# Designing a minibinder against a flavoprotein domain

The target is an Actinomycetes flavoprotein domain-containing protein, or possibly one domain of it. Its site combines a largely hydrophobic helix face, a strand available for backbone pairing, and nearby loops.

Target sequence: MLYPVVCAAPPARHIDELVEFLHQAGWCICVIPTPRAASWIDHHVLEQRTGYPIRHDHRLPGDPDSLPRADAVAVVPATFNTINKWAAGISDTFALGILNEAIGLEIPVVVRHHTSLGSRVVQAVARSL

Starting 63-residue binder: NDDDDEEEDLLISFKVILFNLKYGLENKRKRIKGAPRVFIFDKEDAKKIMKDPSYMKNVAINV

Predicted starting complex, target first:
């Protein structure tokens, strides 16, 4: 099971192509948009293709239908906002909660940033994670 | 015409995502201590990793 975390950046328009690519590689997929990214993706299409509901809001109050546990997390696309919040340990969204939990569970996290990164940005994130 | 620049760059990114996922999972399955499990890359890193997979060590974060 893979959780693609989708941030609000233009490459989010291609999430359905990524889901198809990862399905062909044998992954089961549950898409996790940030609150802002939730309006950038087609929930109906993605729910049909993945077979899982789109978890995008900061509400899962007493949801009995917990998602299957993830074996890995991908952040595609990632934004500076999300990466900096993650590095600071902020968990104010469902997506950030997933990312912070992934660190504690020692599961792989692969992050594709939507703009160019500098080595200073990467080092700052590494010091904080 | 076999490639659109945007489509090729997407495919490169998808392949690198899959490669890093497999690498991180393999390290966990083998219980390799100190092996990286967080990878942060941009479009240019993805192109470099496709040409030389050893470049992946430059996007790995020790957590």

All structures and outcomes here are computed predictions, untested by experiment. Each variant applies its swaps to the incumbent, the best binder so far, and they carry forward only if it ranks better.

## 1. F41->M and D42->V

What do these swaps do, given that F41 contacts target V110, V111 and R112, while D42 touches target S116 and hydrogen-bonds to L117's backbone?

Prediction: The variant ranks worse. M41 keeps its strand pairing but packs against only R112, and V42 meets target S119. Lost aromatic packing, the lost hydrogen bond or both may be responsible.

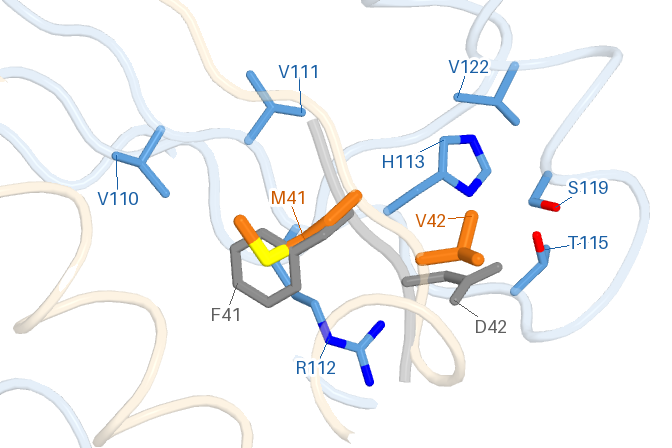
F41->M and D42->V near target V110, R112 and S119, with old side chains gray, new ones orange and target residues blue. In every panel, a dashed line is a polar contact in that particular model; the discussion ignores those that don't recur across predictions.

## 2. L18->Y and I61->Y

How do tyrosines fare where binder L18 touches target F21 and A25, and I61 touches target A126?

Prediction: The ranking is about level. Y18 meets target L22 and A25, and Y61 adds target V122. Gains and losses may cancel.

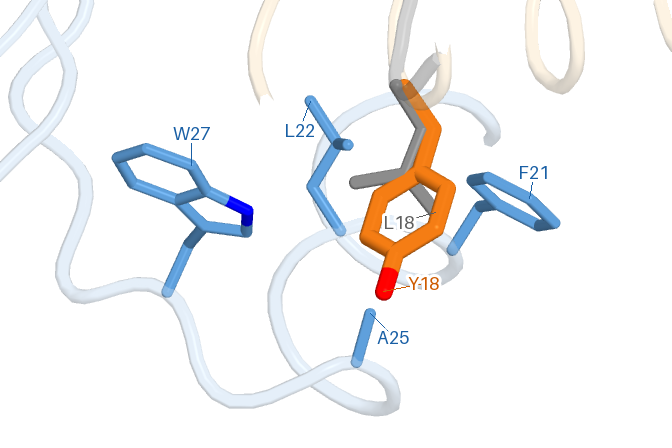
L18->Y beside target F21, L22 and A25.

## 3. S13->T and I17->V

S13 hydrogen-bonds to target R112, and I17 contacts target V76 and V110. What follows from these conservative swaps?

Prediction: Little changes, and the incumbent stays. T13 keeps the bond and adds packing against R112, perhaps offsetting the shorter V17's loss of V76.

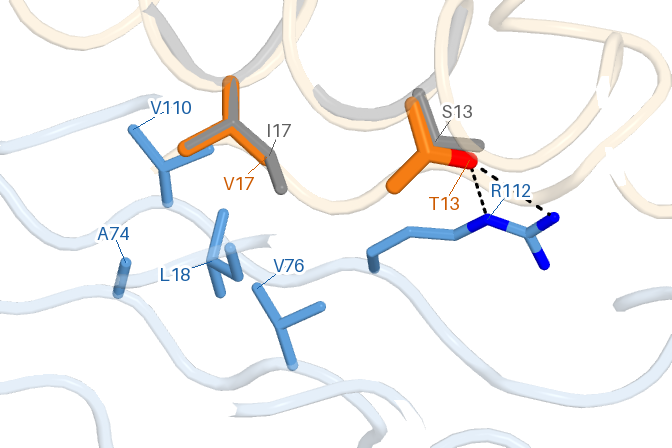
S13->T and I17->V near target V76, V110 and R112.

## 4. V38->A and F39->Y

V38 only grazes target W86, I103 and V109, while F39 pairs with the backbone of target V109 and V111. What happens when both change?

Prediction: This ranks worse. The pairing persists and A38 rests against V109, so the contacts leave the decline unexplained.

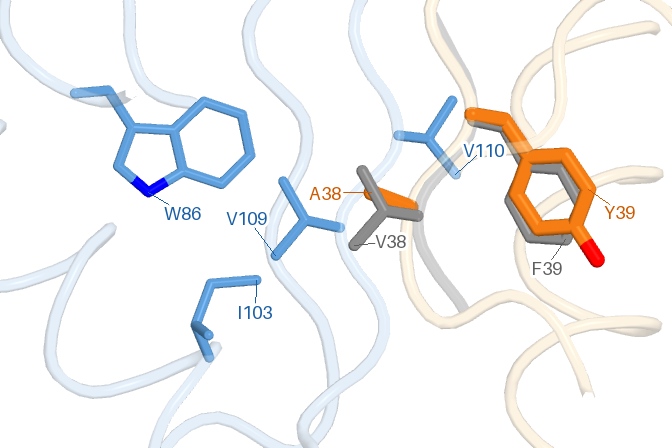
V38->A and F39->Y near target W86, I103 and V109.

## 5. D2->L and R37->F

D2 has no stable partner, while R37 touches target E106 and pairs with V109's backbone. What if both become hydrophobic?

Prediction: The variant ranks better and becomes the incumbent. Binder L2 reaches target H14, and F37 adds target I103 and P108. Covering more nonpolar surface probably helps, though the swaps are not separated here.

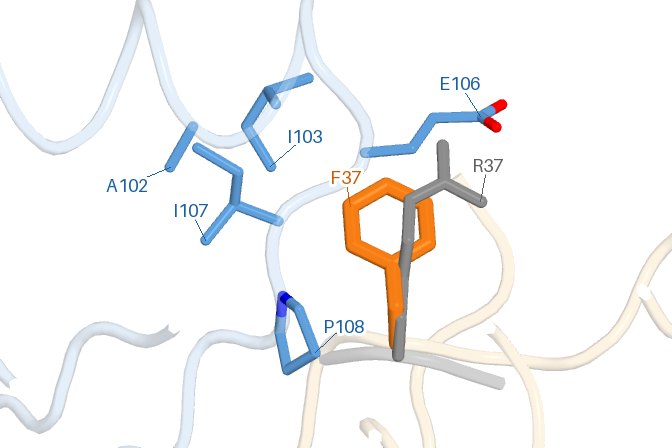
R37->F beside target I103, E106 and P108.

## 6. N20->L and L25->M

How do these helix swaps fare, with N20 lying against target V110, and L25 against target W27 and P108?

Prediction: They rank better, and both carry forward. L20 offers V110 a nonpolar partner, and flexible M25 also reaches target D71. Either could improve the fit.

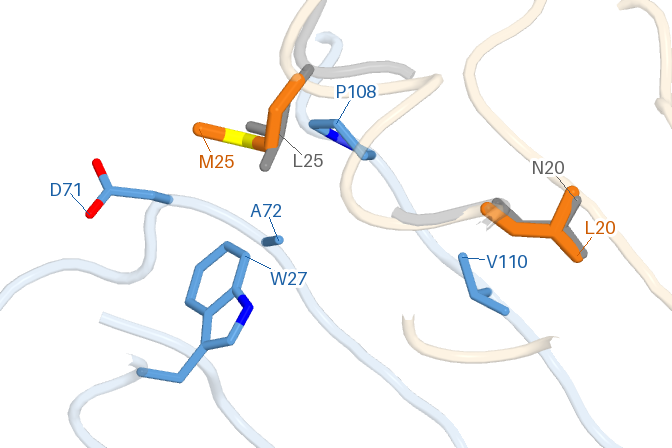
N20->L and L25->M near target W27, D71, P108 and V110.

## 7. L10->I and F37->A

L10 touches target H14, and F37 lies against target I103 and E106. What comes of reshaping one and shortening the other?

Prediction: The result ranks worse. I10 retains H14, though binder L2 loses it, and A37 keeps only its backbone bond. Removing the ring's packing is the likely cost.

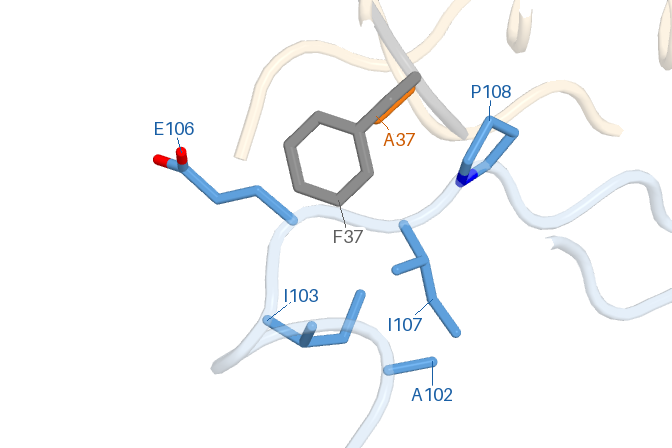
F37->A beside target I103, E106 and P108.

## 8. E7->R and V63->M

E7, on the helix, lacks a lasting contact, and terminal V63 touches target I103. What do a charge reversal and a longer side chain do?

Prediction: Together they rank better, giving a new incumbent. R7 forms a salt bridge with target E17, and M63 spans target I103 and L129. Charge pairing and extra reach may both contribute.

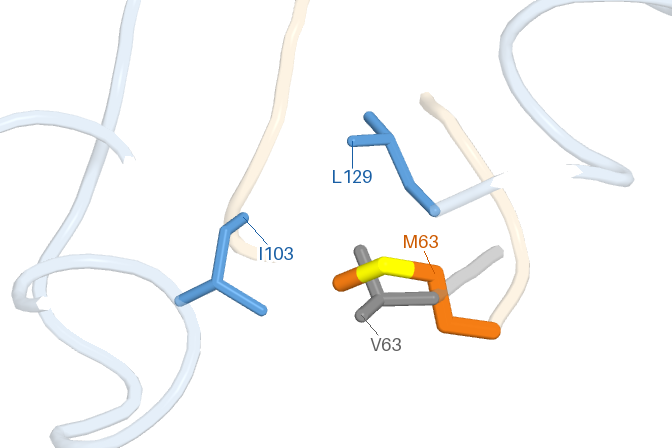
V63->M beside target I103 and L129.

## 9. R7->E and F37->R

R7 pairs with target E17, and F37 covers target I103, E106 and P108. What if their starting residues return?

Prediction: The design ranks worse. The salt bridge disappears, and R37 hydrogen-bonds to E106's backbone but leaves I103 and P108. Binder D42 also loses its loop contacts, so several losses could matter.

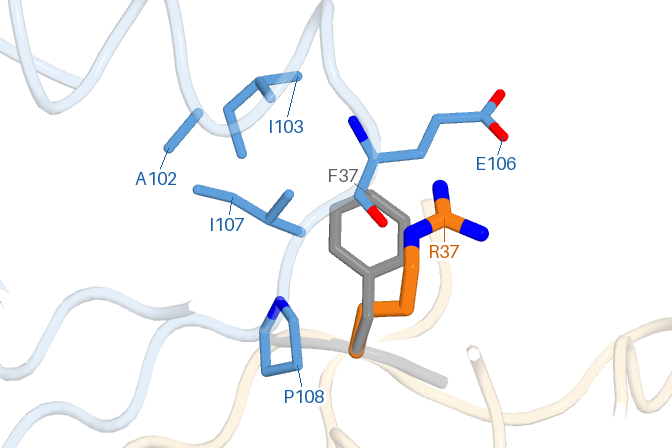
F37->R near target I103, E106 and P108.

## 10. L18->I and F39->L

Binder L18 contacts target F21, L22 and A25, while F39 pairs with the target strand. How do these hydrophobic replacements compare?

Prediction: They rank far worse. I18 loses L22, while L39 keeps the backbone bonds. Isoleucine's branching may suit the helix poorly, or F39 may support the binder's fold; the contacts alone hardly explain so large a drop.

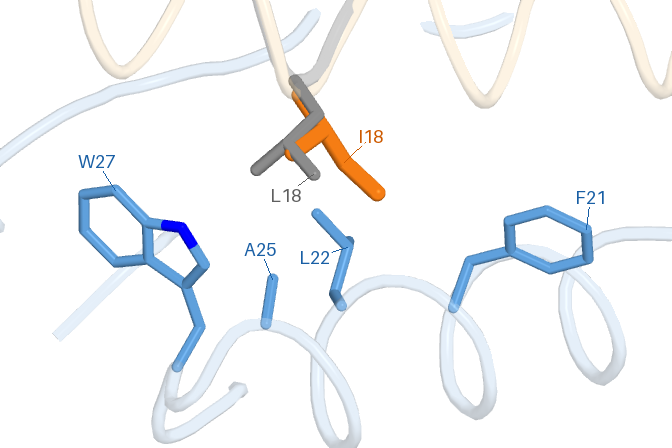
L18->I beside target F21, L22 and A25.

## 11. F14->Y and F37->L

F14 sits against target E17, L18 and F21, and F37 against target I103, E106 and P108. What if one gains a hydroxyl and the other becomes aliphatic?

Prediction: The pair ranks worse. Y14 hydrogen-bonds to target H14's backbone, but L37 misses I103 and binder D42 loses its loop contacts. Those losses may outweigh the new bond.

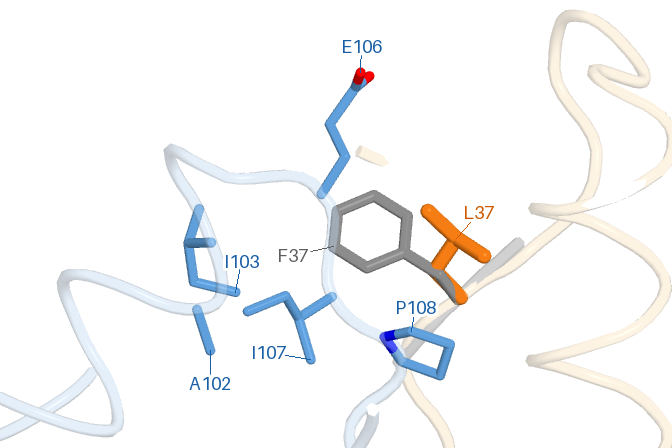
F37->L near target I103, E106 and P108.

## 12. I40->Y and F41->P

I40 touches target V111, while F41 covers target V110 to R112 and makes backbone bonds with V111 and H113. How does the binder strand respond?

Prediction: The variant ranks far worse, and the binder shifts position. Y40 bonds to V111 and touches R112, but P41 has no stable contact. Proline lacks a backbone NH, which probably disrupts the pairing.

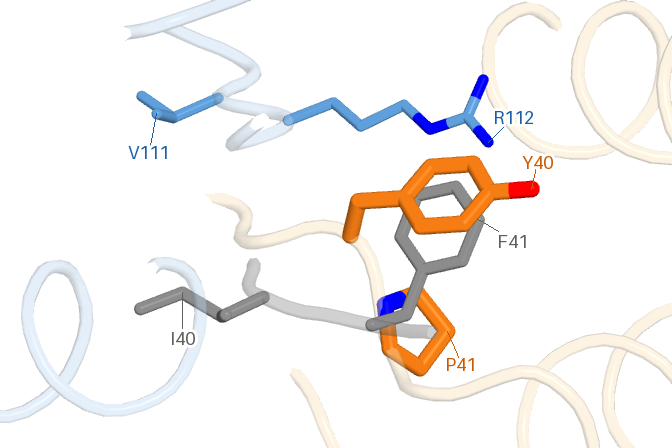
I40->Y and F41->P near target V111 and R112, with the old binder overlaid on the new pose.

## 13. L2->F and I40->Y

What do aromatic rings do where binder L2 touches target H14 and I40 touches target V111?

Prediction: They rank worse. F2 keeps H14, and Y40 adds target I83, H113, L117, V122 and V125. The wider contact does not explain the result, though crowding is possible.

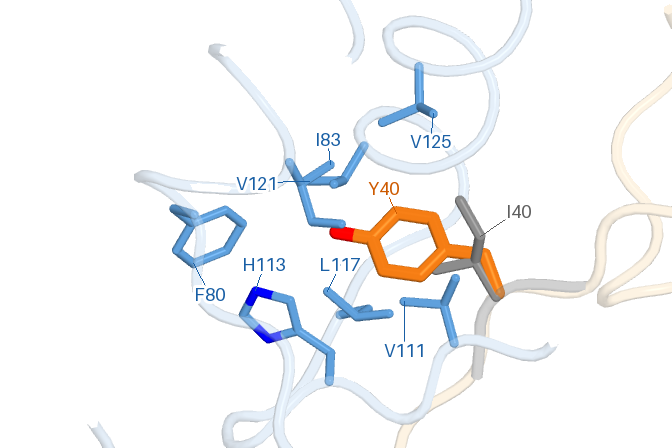
I40->Y among target I83, V111, H113, L117 and V125.

## 14. F14->Y and I61->Y

F14 rests on target E17, L18 and F21, and I61 on target A126. What if both become tyrosine?

Prediction: This ranks worse than the incumbent. Y14 bonds to target H14's backbone and Y61 adds target R127, but binder D42 releases target S116 and L117, a possible cause.

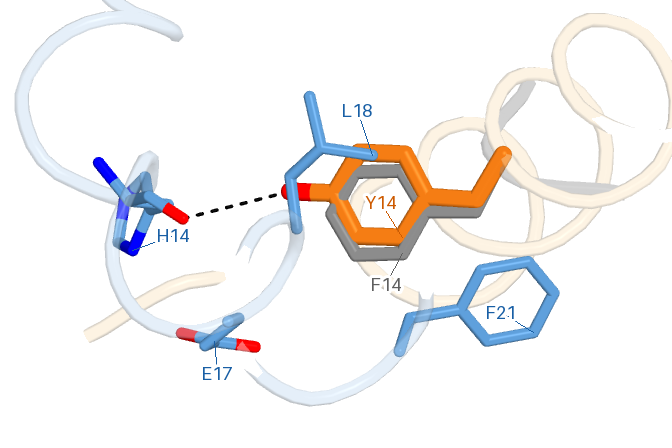
F14->Y beside target H14, E17, L18 and F21.

## 15. L2->I and F14->Y

Binder L2 touches target H14, and F14 lies along the same target helix. How does this combination fare?

Prediction: It ranks worse. Both positions keep their partners, and Y14 gains no hydrogen bond. Every Y14 variant declines, suggesting a hydroxyl suits this patch poorly, although it is never tried alone.

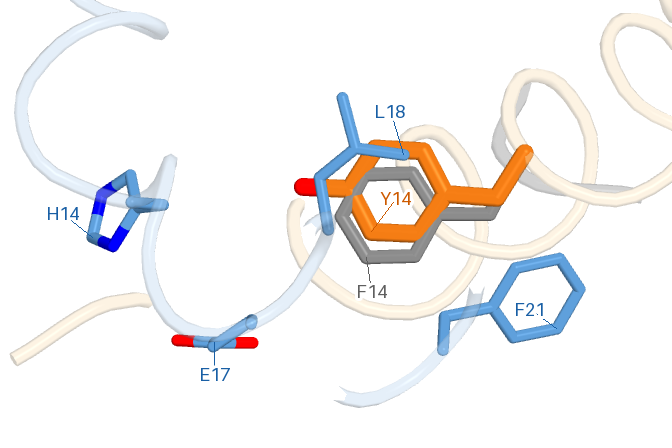
F14->Y near target H14, E17, L18 and F21.

## 16. M25->L and F37->R

M25 contacts target W27, D71 and P108, and F37 contacts target I103, E106 and P108. What does reverting both do?

Prediction: The reversion ranks worse. L25 keeps the same partners, while R37 trades packing against I103 and P108 for a bond to I103's backbone. Binder D42's loop contacts vanish too. The pattern suggests position 37 prefers phenylalanine.

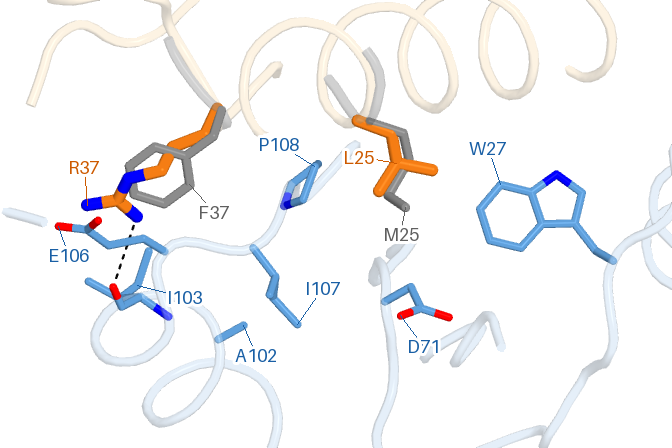
M25->L and F37->R near target W27, D71, I103 and P108.

## 17. L2->N and D42->L

Binder L2 touches target H14, while D42 contacts target S116 and L117, bonding to the latter's backbone. What if the first turns polar and the second nonpolar?

Prediction: The design ranks far worse. N2 loses H14, and L42 touches target H113 and S116 without the hydrogen bond, which its side chain cannot accept. Either loss may count.

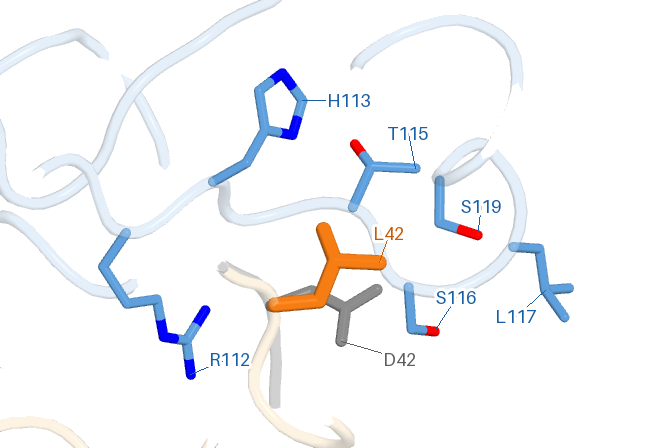
D42->L beside target H113, S116 and L117.

## 18. F39->Y and D42->H

F39 pairs with target V109 and V111, and D42 holds target S116 and L117. How do polar rings fare here?

Prediction: They rank worse. Y39 preserves the pairing, but H42 touches only target H113. Histidine may lack the shape or charge to replace aspartate.

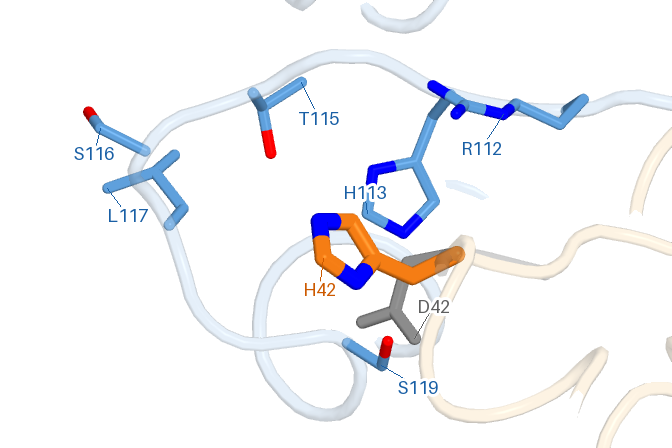
D42->H near target H113, S116 and L117.

## 19. G24->D and D42->I

Helix residue G24 just brushes target P108, and D42 bonds to target L117. What follows from swapping both?

Prediction: The variant ranks far worse. D24 presses against P108, and I42 retains only target S116. A charge beside nonpolar proline and the missing hydrogen bond are both plausible costs.

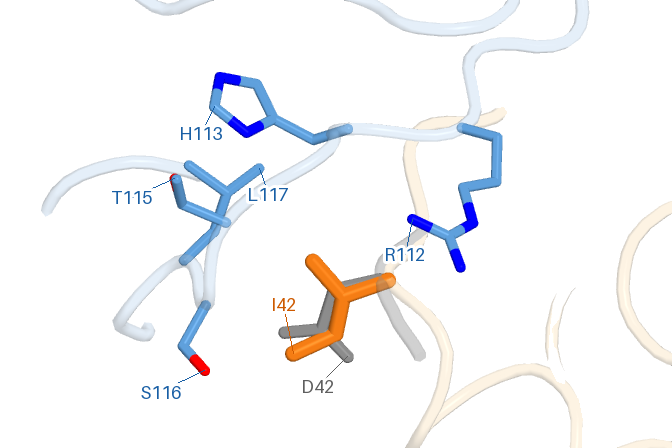
D42->I beside target S116 and L117.

## Which design ranks best overall?

Variant 8 does, carrying D2->L, E7->R, N20->L, L25->M, R37->F and V63->M. It ranks far better than the start, and its interface is predicted with confidence.

Final sequence: NLDDDEREDLLISFKVILFLLKYGMENKRKRIKGAPFVFIFDKEDAKKIMKDPSYMKNVAINM

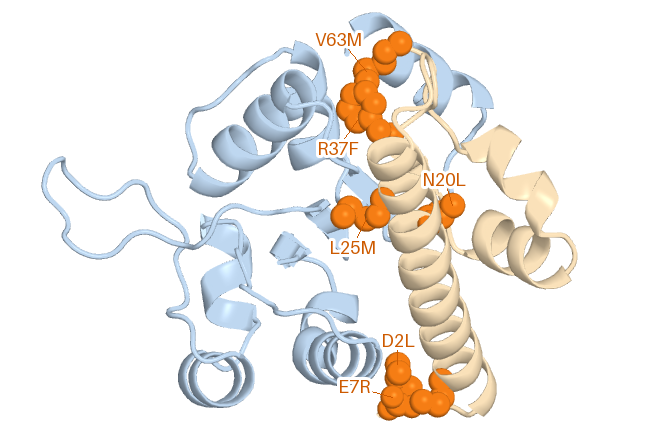
The final complex, with the target pale blue, the binder pale orange and side chains changed from the start as orange spheres.

## What does this target want from a binder?

The predictions favor a hydrophobic helix face, with binder F14 and L18 around target F21, L20 on target V110, and M25 by target W27 and P108. At the edges, they favor positive R7 opposite target E17, and nonpolar L2 and M63 against target H14 and L129 respectively.

They also favor a strand paired through binder F39 and F41, flanked by aromatic F37 over target I103 and P108, and by D42 bonding to target L117's backbone.

Because swaps come in pairs, individual preferences remain inferences. Still, the predictions argue against proline in the strand, replacing F37, F39 or D42, and tyrosine at binder positions 14 or 40, even when it adds contacts.